Minibinder side chains at the surface of a Flavobacteriales N-acetyltransferase domain

Target, an N-acetyltransferase domain-containing protein from Flavobacteriales: MIYLRNLTIDDFDYLNSVENNKSFWKYSYQNKNYSKEDLIKFIYDSQLPLEQTNQIRFVICKTETDEPLGFIDLFEINFTKSQAGISILISNSENRSRGYGKLSVKKICEYARKELKIKNLYCNISIDNILSLNFFKSVGFKEISKNNNLYVSSIDNHQESIIQMKCI

Starting binder, 64 residues: MRFYFYLNLLLNFKRRGFSGLRYYFFMRELRELMKEESGEDEEEVEREIQRLRDFFVEVYVSQV

This is the structural model for those sequences.
């Protein structure tokens, strides 16, 4: 089974190894390594009151071994609209498809509802990221828009395809 | 200030999926760009950031 815990400075080596691993950058636009100073600042900022940062990162841990399995985040927390974005990363492929992600989403939904009074969680998944799309559907998210970006500027005259999904 | 320019940067960022860590650093970079435009007027930067967040939530998320 798994539990969620707050990110602390003791997680630096793990955070650094995961976030500077280029294999995870495919569906996240990242093109350079994070510095030690930047990651340390992120860790300390992640412990500030949510009203200041509007985000929190949890470490997903295996109960039997305390082994870190990945991260699950709330971001763009909006208390007035009772909404937040969600993202999840299971760091090793060997740990994927074992139900850890589903359990993590269940736990963060309970946290968001009970502790933050946030009722609506959403995610934005690139249309090409089939594994992530299927995962969120399997945990109860429903597609609300495949292509909801109708904004067009004269500089950026094309539509991008994203899928917004909401947890009921 | 160039609201639609910053909005387009945010939309392009969000089109690729992201973690909370990527969001944290993206927003820091966005704030720095706005500081340069505003002449280091941090109060104006924070007002613009709040406009972007409210617009994105109202237009792209809150349709339920």
């Amino acid at each position: 089974m798994i539990y969620l815990r707050n990110l602390t400075i003791d997680d630096f080596d793990y955070l650094n190894s995961v976030e500077n691993n280029k294999s995870f950058w495919k569906y996240s636009y990242q093109n350079k390594n994070y510095s030690k100073e930047d990651l340390i600042k992120f860790i300390y900022d992640s412990q500030l009151p949510l009203e200041q940062t509007n985000q929190i990162r949890f470490v997903i841990c295996k109960t039997e071994t305390d082994e870190p399995l990945g991260f699950i985040d709330l971001f763009e927390i909006n208390f007035t609209k009772s909404q937040a974005g969600i993202s999840i990363l299971i760091s090793n492929s060997e740990n994927r498809s074992r139900g850890y992600g589903k359990l993590s989403v269940k736990k963060i939904c309970e946290y968001a509802r009970k502790e933050l009074k946030i009722k609506n969680l959403y995610c934005n998944i690139s249309i090409d990221n089939i594994l992530s799309l299927n995962f969120f559907k399997s945990v109860g998210f429903k597609e609300i828009s495949k292509n909801n970006n109708l904004y067009v500027s004269s500089i950026d005259n094309h539509q991008e395809s994203i899928i917004q999904m909401k947890c009921i | 200030m160039r609201f639609y320019f910053y909005l387009n940067l945010l939309l392009n960022f969000k089109r690729r999926g992201f973690s909370g860590l990527r969001y944290y650093f993206f927003m820091r970079e966005l704030r720095e760009l706005m500081k340069e435009e505003s002449g280091e007027d941090e109060e104006e930067v924070e007002r613009e950031i709040q406009r972007l967040r409210d617009f994105f939530v109202e237009v792209y998320v809150s349709q339920v």

The site combines a helical patch of the target around D38, F42 and D45 with strand and loop residues including F75, E76, Y122 and N124. The binder presents three helices and the loop joining the first two. All structures and effects on binding described here are computed, and none is measured in a laboratory. Each candidate is built on, and compared with, the best design so far, called the parent. Replacements are always in the binder.

The first candidate has Y to N at position 60, in helix 3, where the tyrosine rests on target N148 and makes a backbone hydrogen bond to Q164. The prediction is essentially no change from the parent. The asparagine only grazes those residues, suggesting that the ring contributes little in this pose. The tyrosine stays.

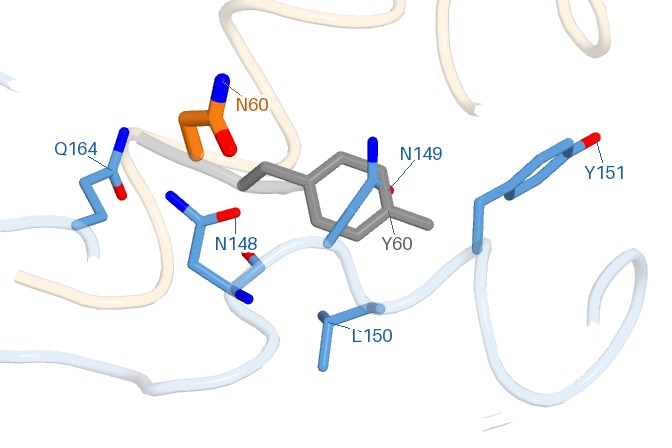
Y to N at position 60 near target N148 and Q164, with the old side chain gray, the new one orange and target residues blue. Here and below, any dashes link polar atoms that lie close in one sampled model; the text follows the consensus of the predictions, so the two can differ.

Next comes F to T at position 18, a loop residue lying against target F75. Predicted binding is improved, and this becomes the parent. Threonine keeps the F75 contact, so a ring appears unnecessary. A compact side chain may fit the loop better, though no added contact explains the gain.

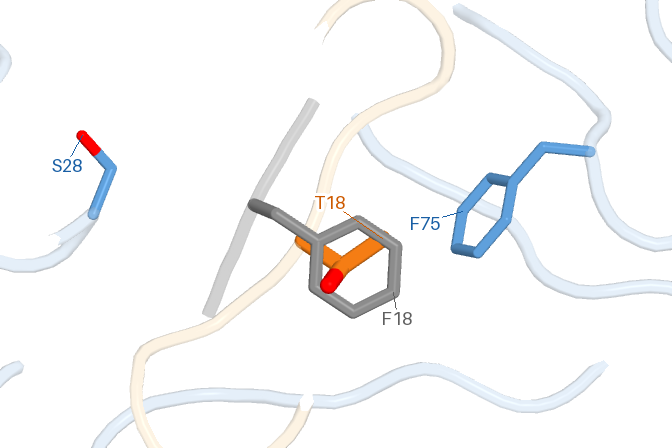
F to T at position 18, with target S28 and F75.

Two loop replacements follow, R to N at position 16 and S to T at position 19. The arginine touches target Y29 and hydrogen-bonds to S126 through the backbone, while the serine skims R57, D73, F75 and S87. In this model, the pair leaves binding about the same and is set aside. Asparagine keeps Y29 but loses the S126 bond, and threonine settles against S87.

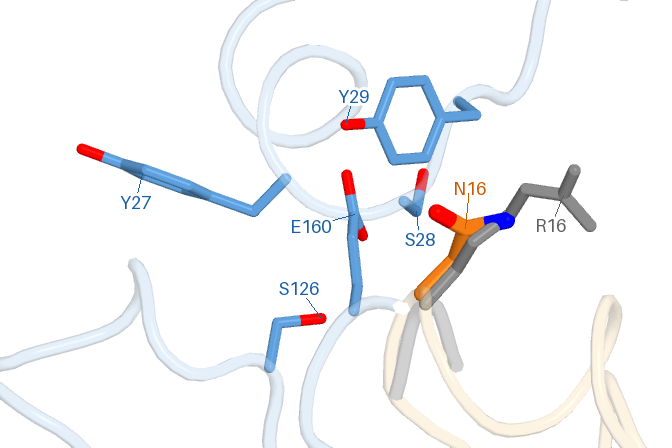
R to N at position 16, with target Y29, S126 and E160.

In helix 2, Y to F at position 24 alters a residue that lies against target F42 and D45 and hydrogen-bonds to D45. The predicted advantage goes to the parent. Phenylalanine retains the packing and adds K41 and Q55, but has no hydroxyl to offer the aspartate. That bond is probably worth more than the extra contact.

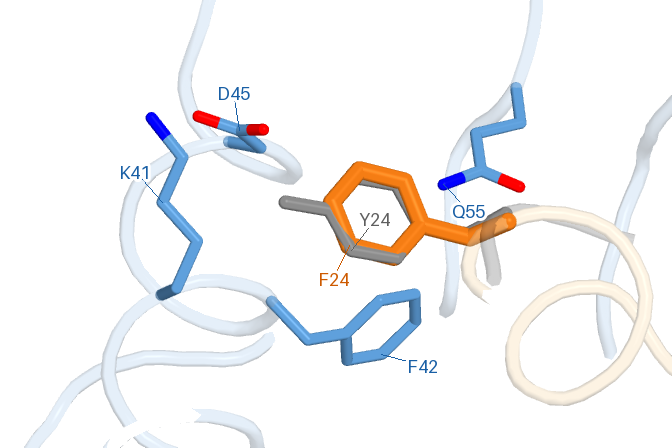
Y to F at position 24, with target K41, F42, D45 and Q55.

The next candidate combines K to M at position 14, in helix 1, with G to P at position 17, in the loop. The lysine forms a salt bridge with target E76, and the glycine only brushes Y27, N124 and S126. The model shows an improvement on the parent, and both are carried forward. The binder shifts, placing methionine against target F75, E76 and Y122 with a backbone hydrogen bond to N124, and proline against Y29, N124, I125 and I162. Nonpolar packing and a stiffer loop could each help, but their effects cannot be separated.

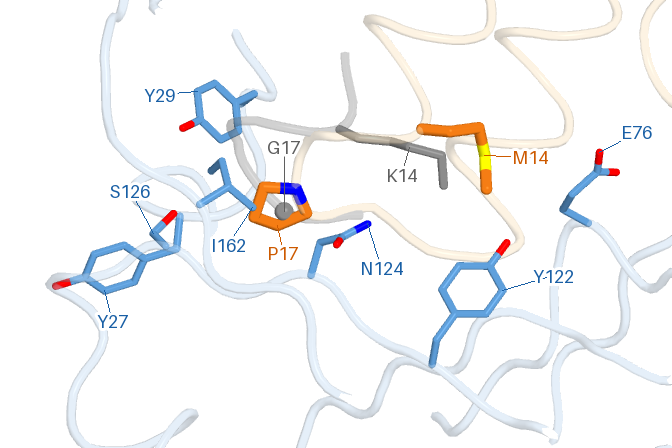
K to M at position 14 and G to P at position 17, with target Y29, E76, Y122, N124 and I162.

R to M at position 15, in helix 1, is paired with S to Q at position 19. The arginine sits loosely near target N124, N149 and Y151, and the serine near R57 and D73. Binding-wise, the variant is predicted to be impaired and is dropped. Methionine reaches target L150 and glutamine hydrogen-bonds to E19 and R57, but binder L21, Y23 and F25 lose packing on target R57, N54 and F42, respectively. The longer glutamine may disturb helix 2, although either replacement could be responsible.

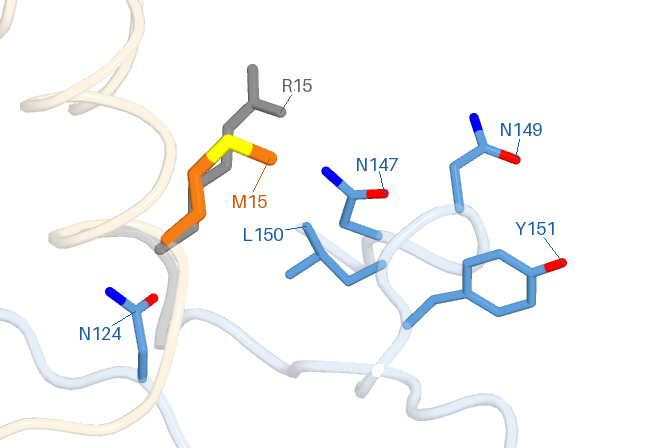
R to M at position 15, with target N124, N149, L150 and Y151.

R to Q at position 22 changes a helix 2 residue that touches target Q30 and hydrogen-bonds to the S28 backbone. This appears to leave the modelled binder no better or worse, and it is not kept. Glutamine also bonds to S28, so the positive charge seems dispensable.

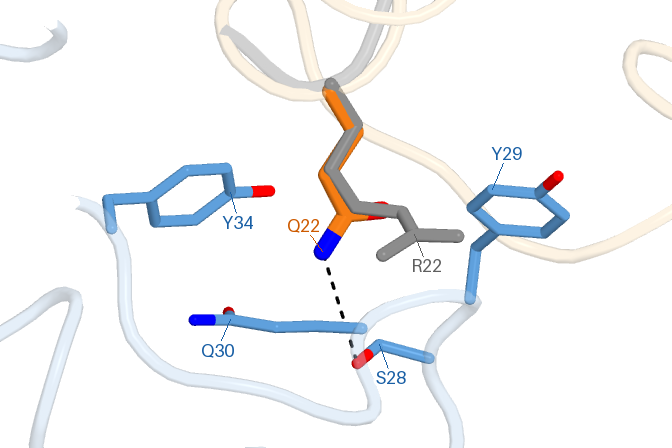
R to Q at position 22, with target S28, Y29 and Q30.

In the loop, R to Q at position 16 replaces an arginine resting on target Y29. The predicted comparison is a tie, and the parent stands. Glutamine holds the same contact, as asparagine did, suggesting that several polar side chains can serve.

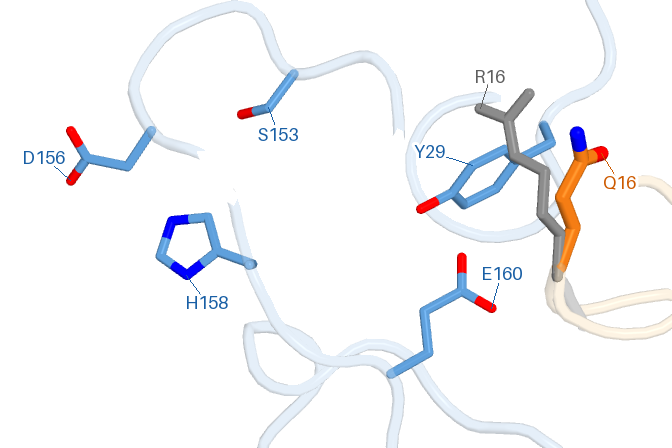
R to Q at position 16, with target Y29, H158 and E160.

Y to N at position 60 returns on the current parent, where the tyrosine lies against target Y122 and hydrogen-bonds to N124 and Q164. The prediction is an improvement, and the asparagine is adopted. It keeps Y122 and hydrogen-bonds to Q83 and Q164. The shift in pose since its earlier test has probably brought these amides within reach of a short side chain.

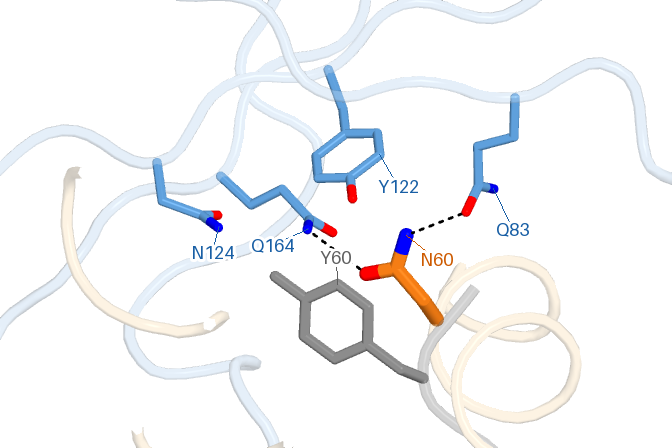
Y to N at position 60, with target Q83, Y122, N124 and Q164.

F to H at position 26 changes a helix 2 residue with no persistent target contact. Predicted binding is severely impaired, so the phenylalanine stays. Histidine touches target Y151 and hydrogen-bonds to D156, but the binder moves and its M14 loses target F75, E76 and N124. The phenylalanine may support the binder's own fold, or the new bond may favor a poorer pose.

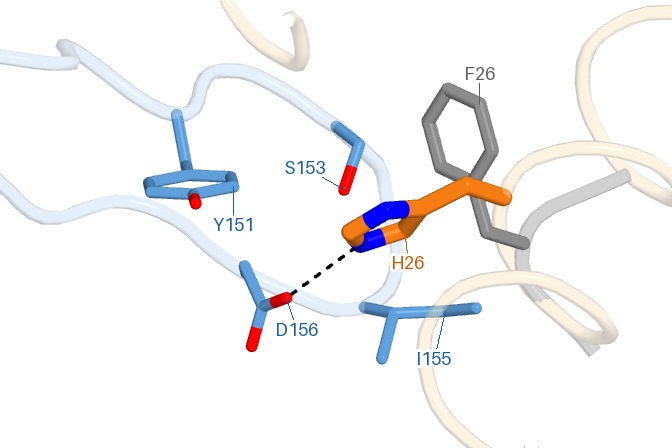
F to H at position 26, with target Y151 and D156.

R to Y at position 15 replaces an arginine in only glancing contact with target N124, L150 and I162. In this model, binding is much the same, and the parent is retained. Tyrosine rests on L150, a contact that seems to add little.

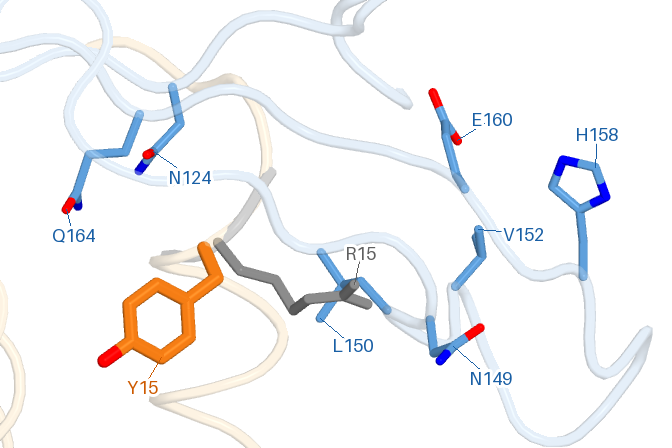
R to Y at position 15, with target N124, L150 and E160.

S to R at position 19 changes the loop serine that skims target R57, D73, F75 and S87. The parent has a large predicted advantage and stays. Arginine reaches target S28 and L89, while binder L21 loses target L15 and R57, and binder Y23 loses N54. The R57 and N54 losses also appeared with glutamine here, and the threonine candidate was tolerated, so long side chains probably unseat helix 2.

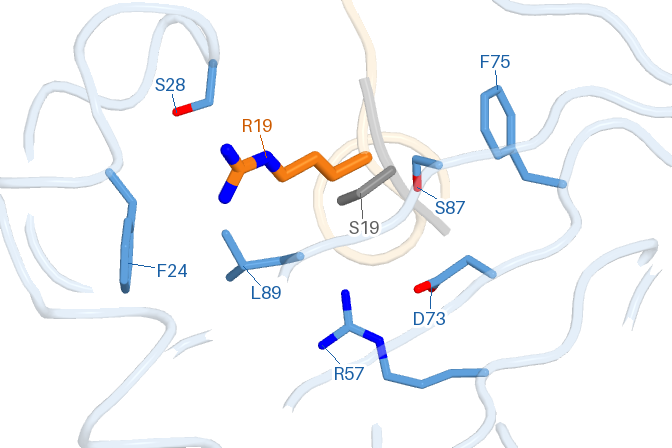
S to R at position 19, with target S28, R57, D73 and L89.

R to G at position 15 removes the side chain loosely flanking target N124, L150 and I162. The model gives no real change from the parent, and the replacement is not kept. Glycine makes a backbone hydrogen bond to Y151. With both glycine and tyrosine tolerated, this side chain appears to matter little.

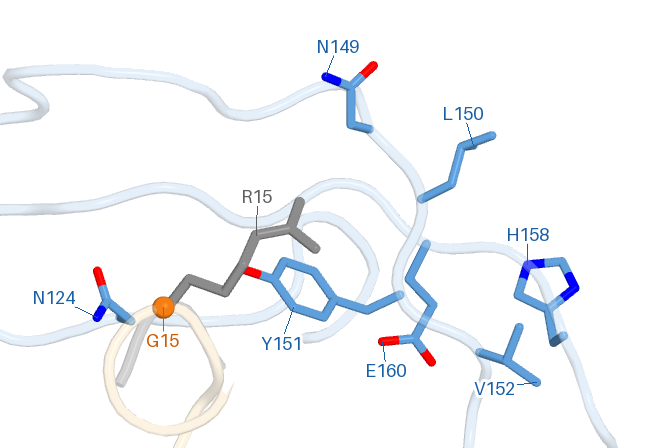
R to G at position 15, with target N124, L150 and Y151.

The same R to G at position 15 is then combined with L to H at position 10, a helix 1 leucine that makes no lasting target contact. Binding-wise, the prediction is far worse, and the pair is discarded. Neither new residue holds the target, the pose shifts, and binder M14 loses target F75 and N124. Since glycine alone was tolerated, the histidine or the combination is implicated, perhaps through a less stable helix 1.

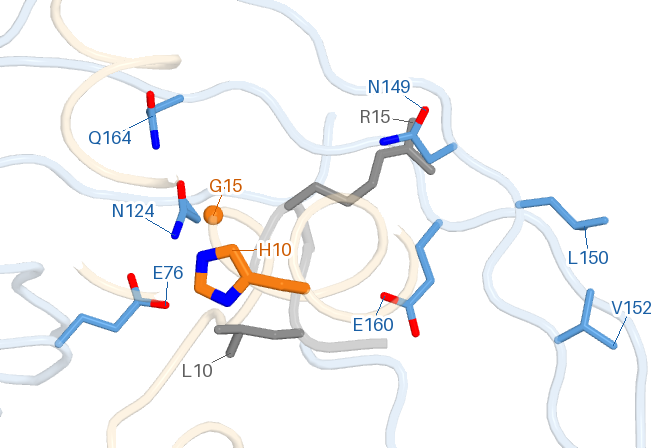
L to H at position 10 and R to G at position 15, with target E76, N124 and L150.

Q to N at position 63 shortens a tail residue that just grazes target I144. The modelled binder appears no better or worse, so glutamine remains. Asparagine finds no stable partner, but there was probably little to lose.

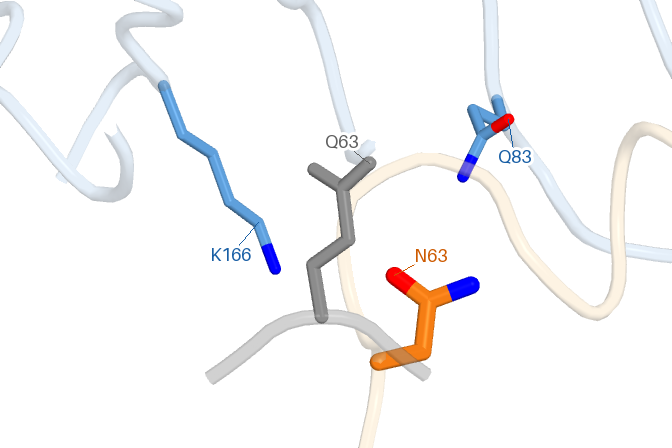
Q to N at position 63, with target Q83 and K166 and the old binder laid onto the new pose.

M to V at position 14 replaces the methionine spanning target F75, E76 and Y122. The predicted advantage lies with the parent. Valine keeps Y122 and the backbone bond to N124 but loses F75 and E76, and binder N60 loses its bond to target Q83. A short, branched side chain probably cannot cover this surface.

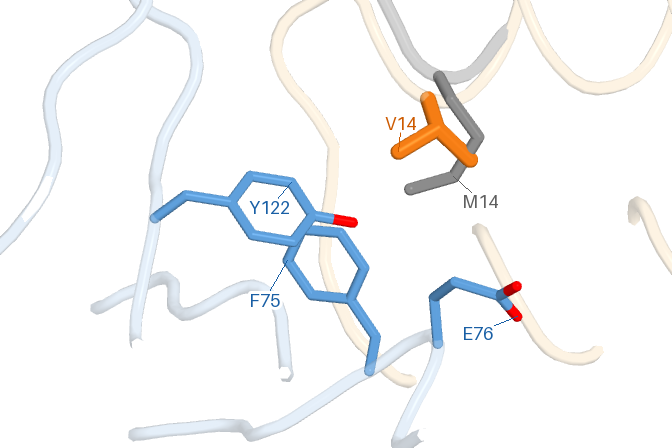
M to V at position 14, with target F75, E76 and Y122.

In the tail, Q to R at position 63 accompanies V to M at position 64. The glutamine brushes target I144, and the valine has no regular partner. The prediction is again little change, and neither is kept. Arginine only skims target S145 and methionine stays free, consistent with a peripheral tail.

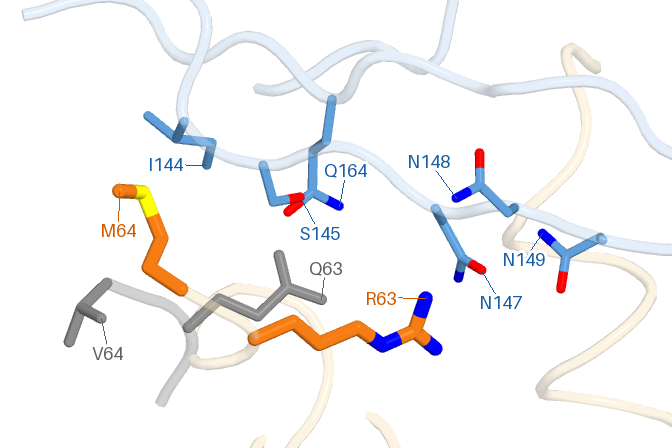
Q to R at position 63 and V to M at position 64, with target I144 and S145.

R to K at position 53 changes a helix 3 residue that lies against target N54 and E76, forms a salt bridge with E76 and hydrogen-bonds to the I77 backbone. Predicted binding is heavily impaired, and arginine stays. Despite having the same charge, lysine makes only a hydrogen bond to N54. Arginine's broad guanidinium group is probably needed to engage E76 and I77 together.

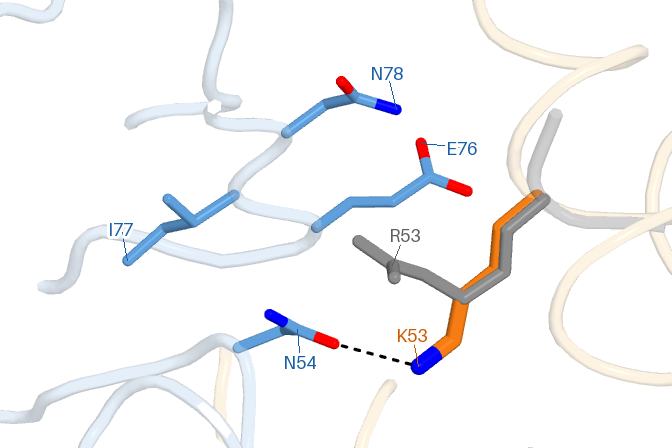
R to K at position 53, with target N54, E76 and I77.

The best design overall carries K to M at position 14, G to P at position 17, F to T at position 18 and Y to N at position 60. It is predicted to bind far better than the start, with a confidently modelled interface.

Its sequence: MRFYFYLNLLLNFMRRPTSGLRYYFFMRELRELMKEESGEDEEEVEREIQRLRDFFVEVNVSQV

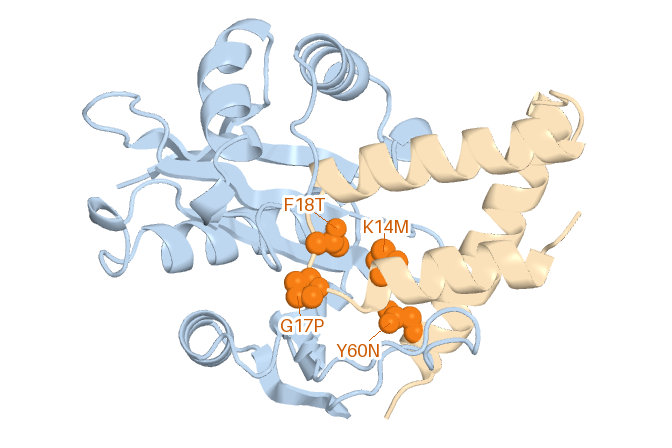
The whole final complex, with the target pale blue, the binder pale orange and side chains that differ from the start as orange spheres.

Against this target, the predictions favor arginine at binder position 53 for target E76 and I77, and tyrosine at position 24, with its hydroxyl on target D45. They favor a long nonpolar side chain at position 14 across target F75 and Y122, introduced together with proline at 17, and compact threonine at 18. In that pose, a short amide at position 60 suits target Q83 and Q164. Binder L21, Y23 and F25 supply further packing, and binder R28 and E58 pair with target D38 and K81, though none of these was varied.

Binder positions 15, 16, 22, 63 and 64 look more permissive. The predictions argue against long side chains at position 19, lysine at 53, phenylalanine at 24 and valine at 14. They also favor keeping the hydrophobic residues at 26 and probably 10, even though neither holds the target directly.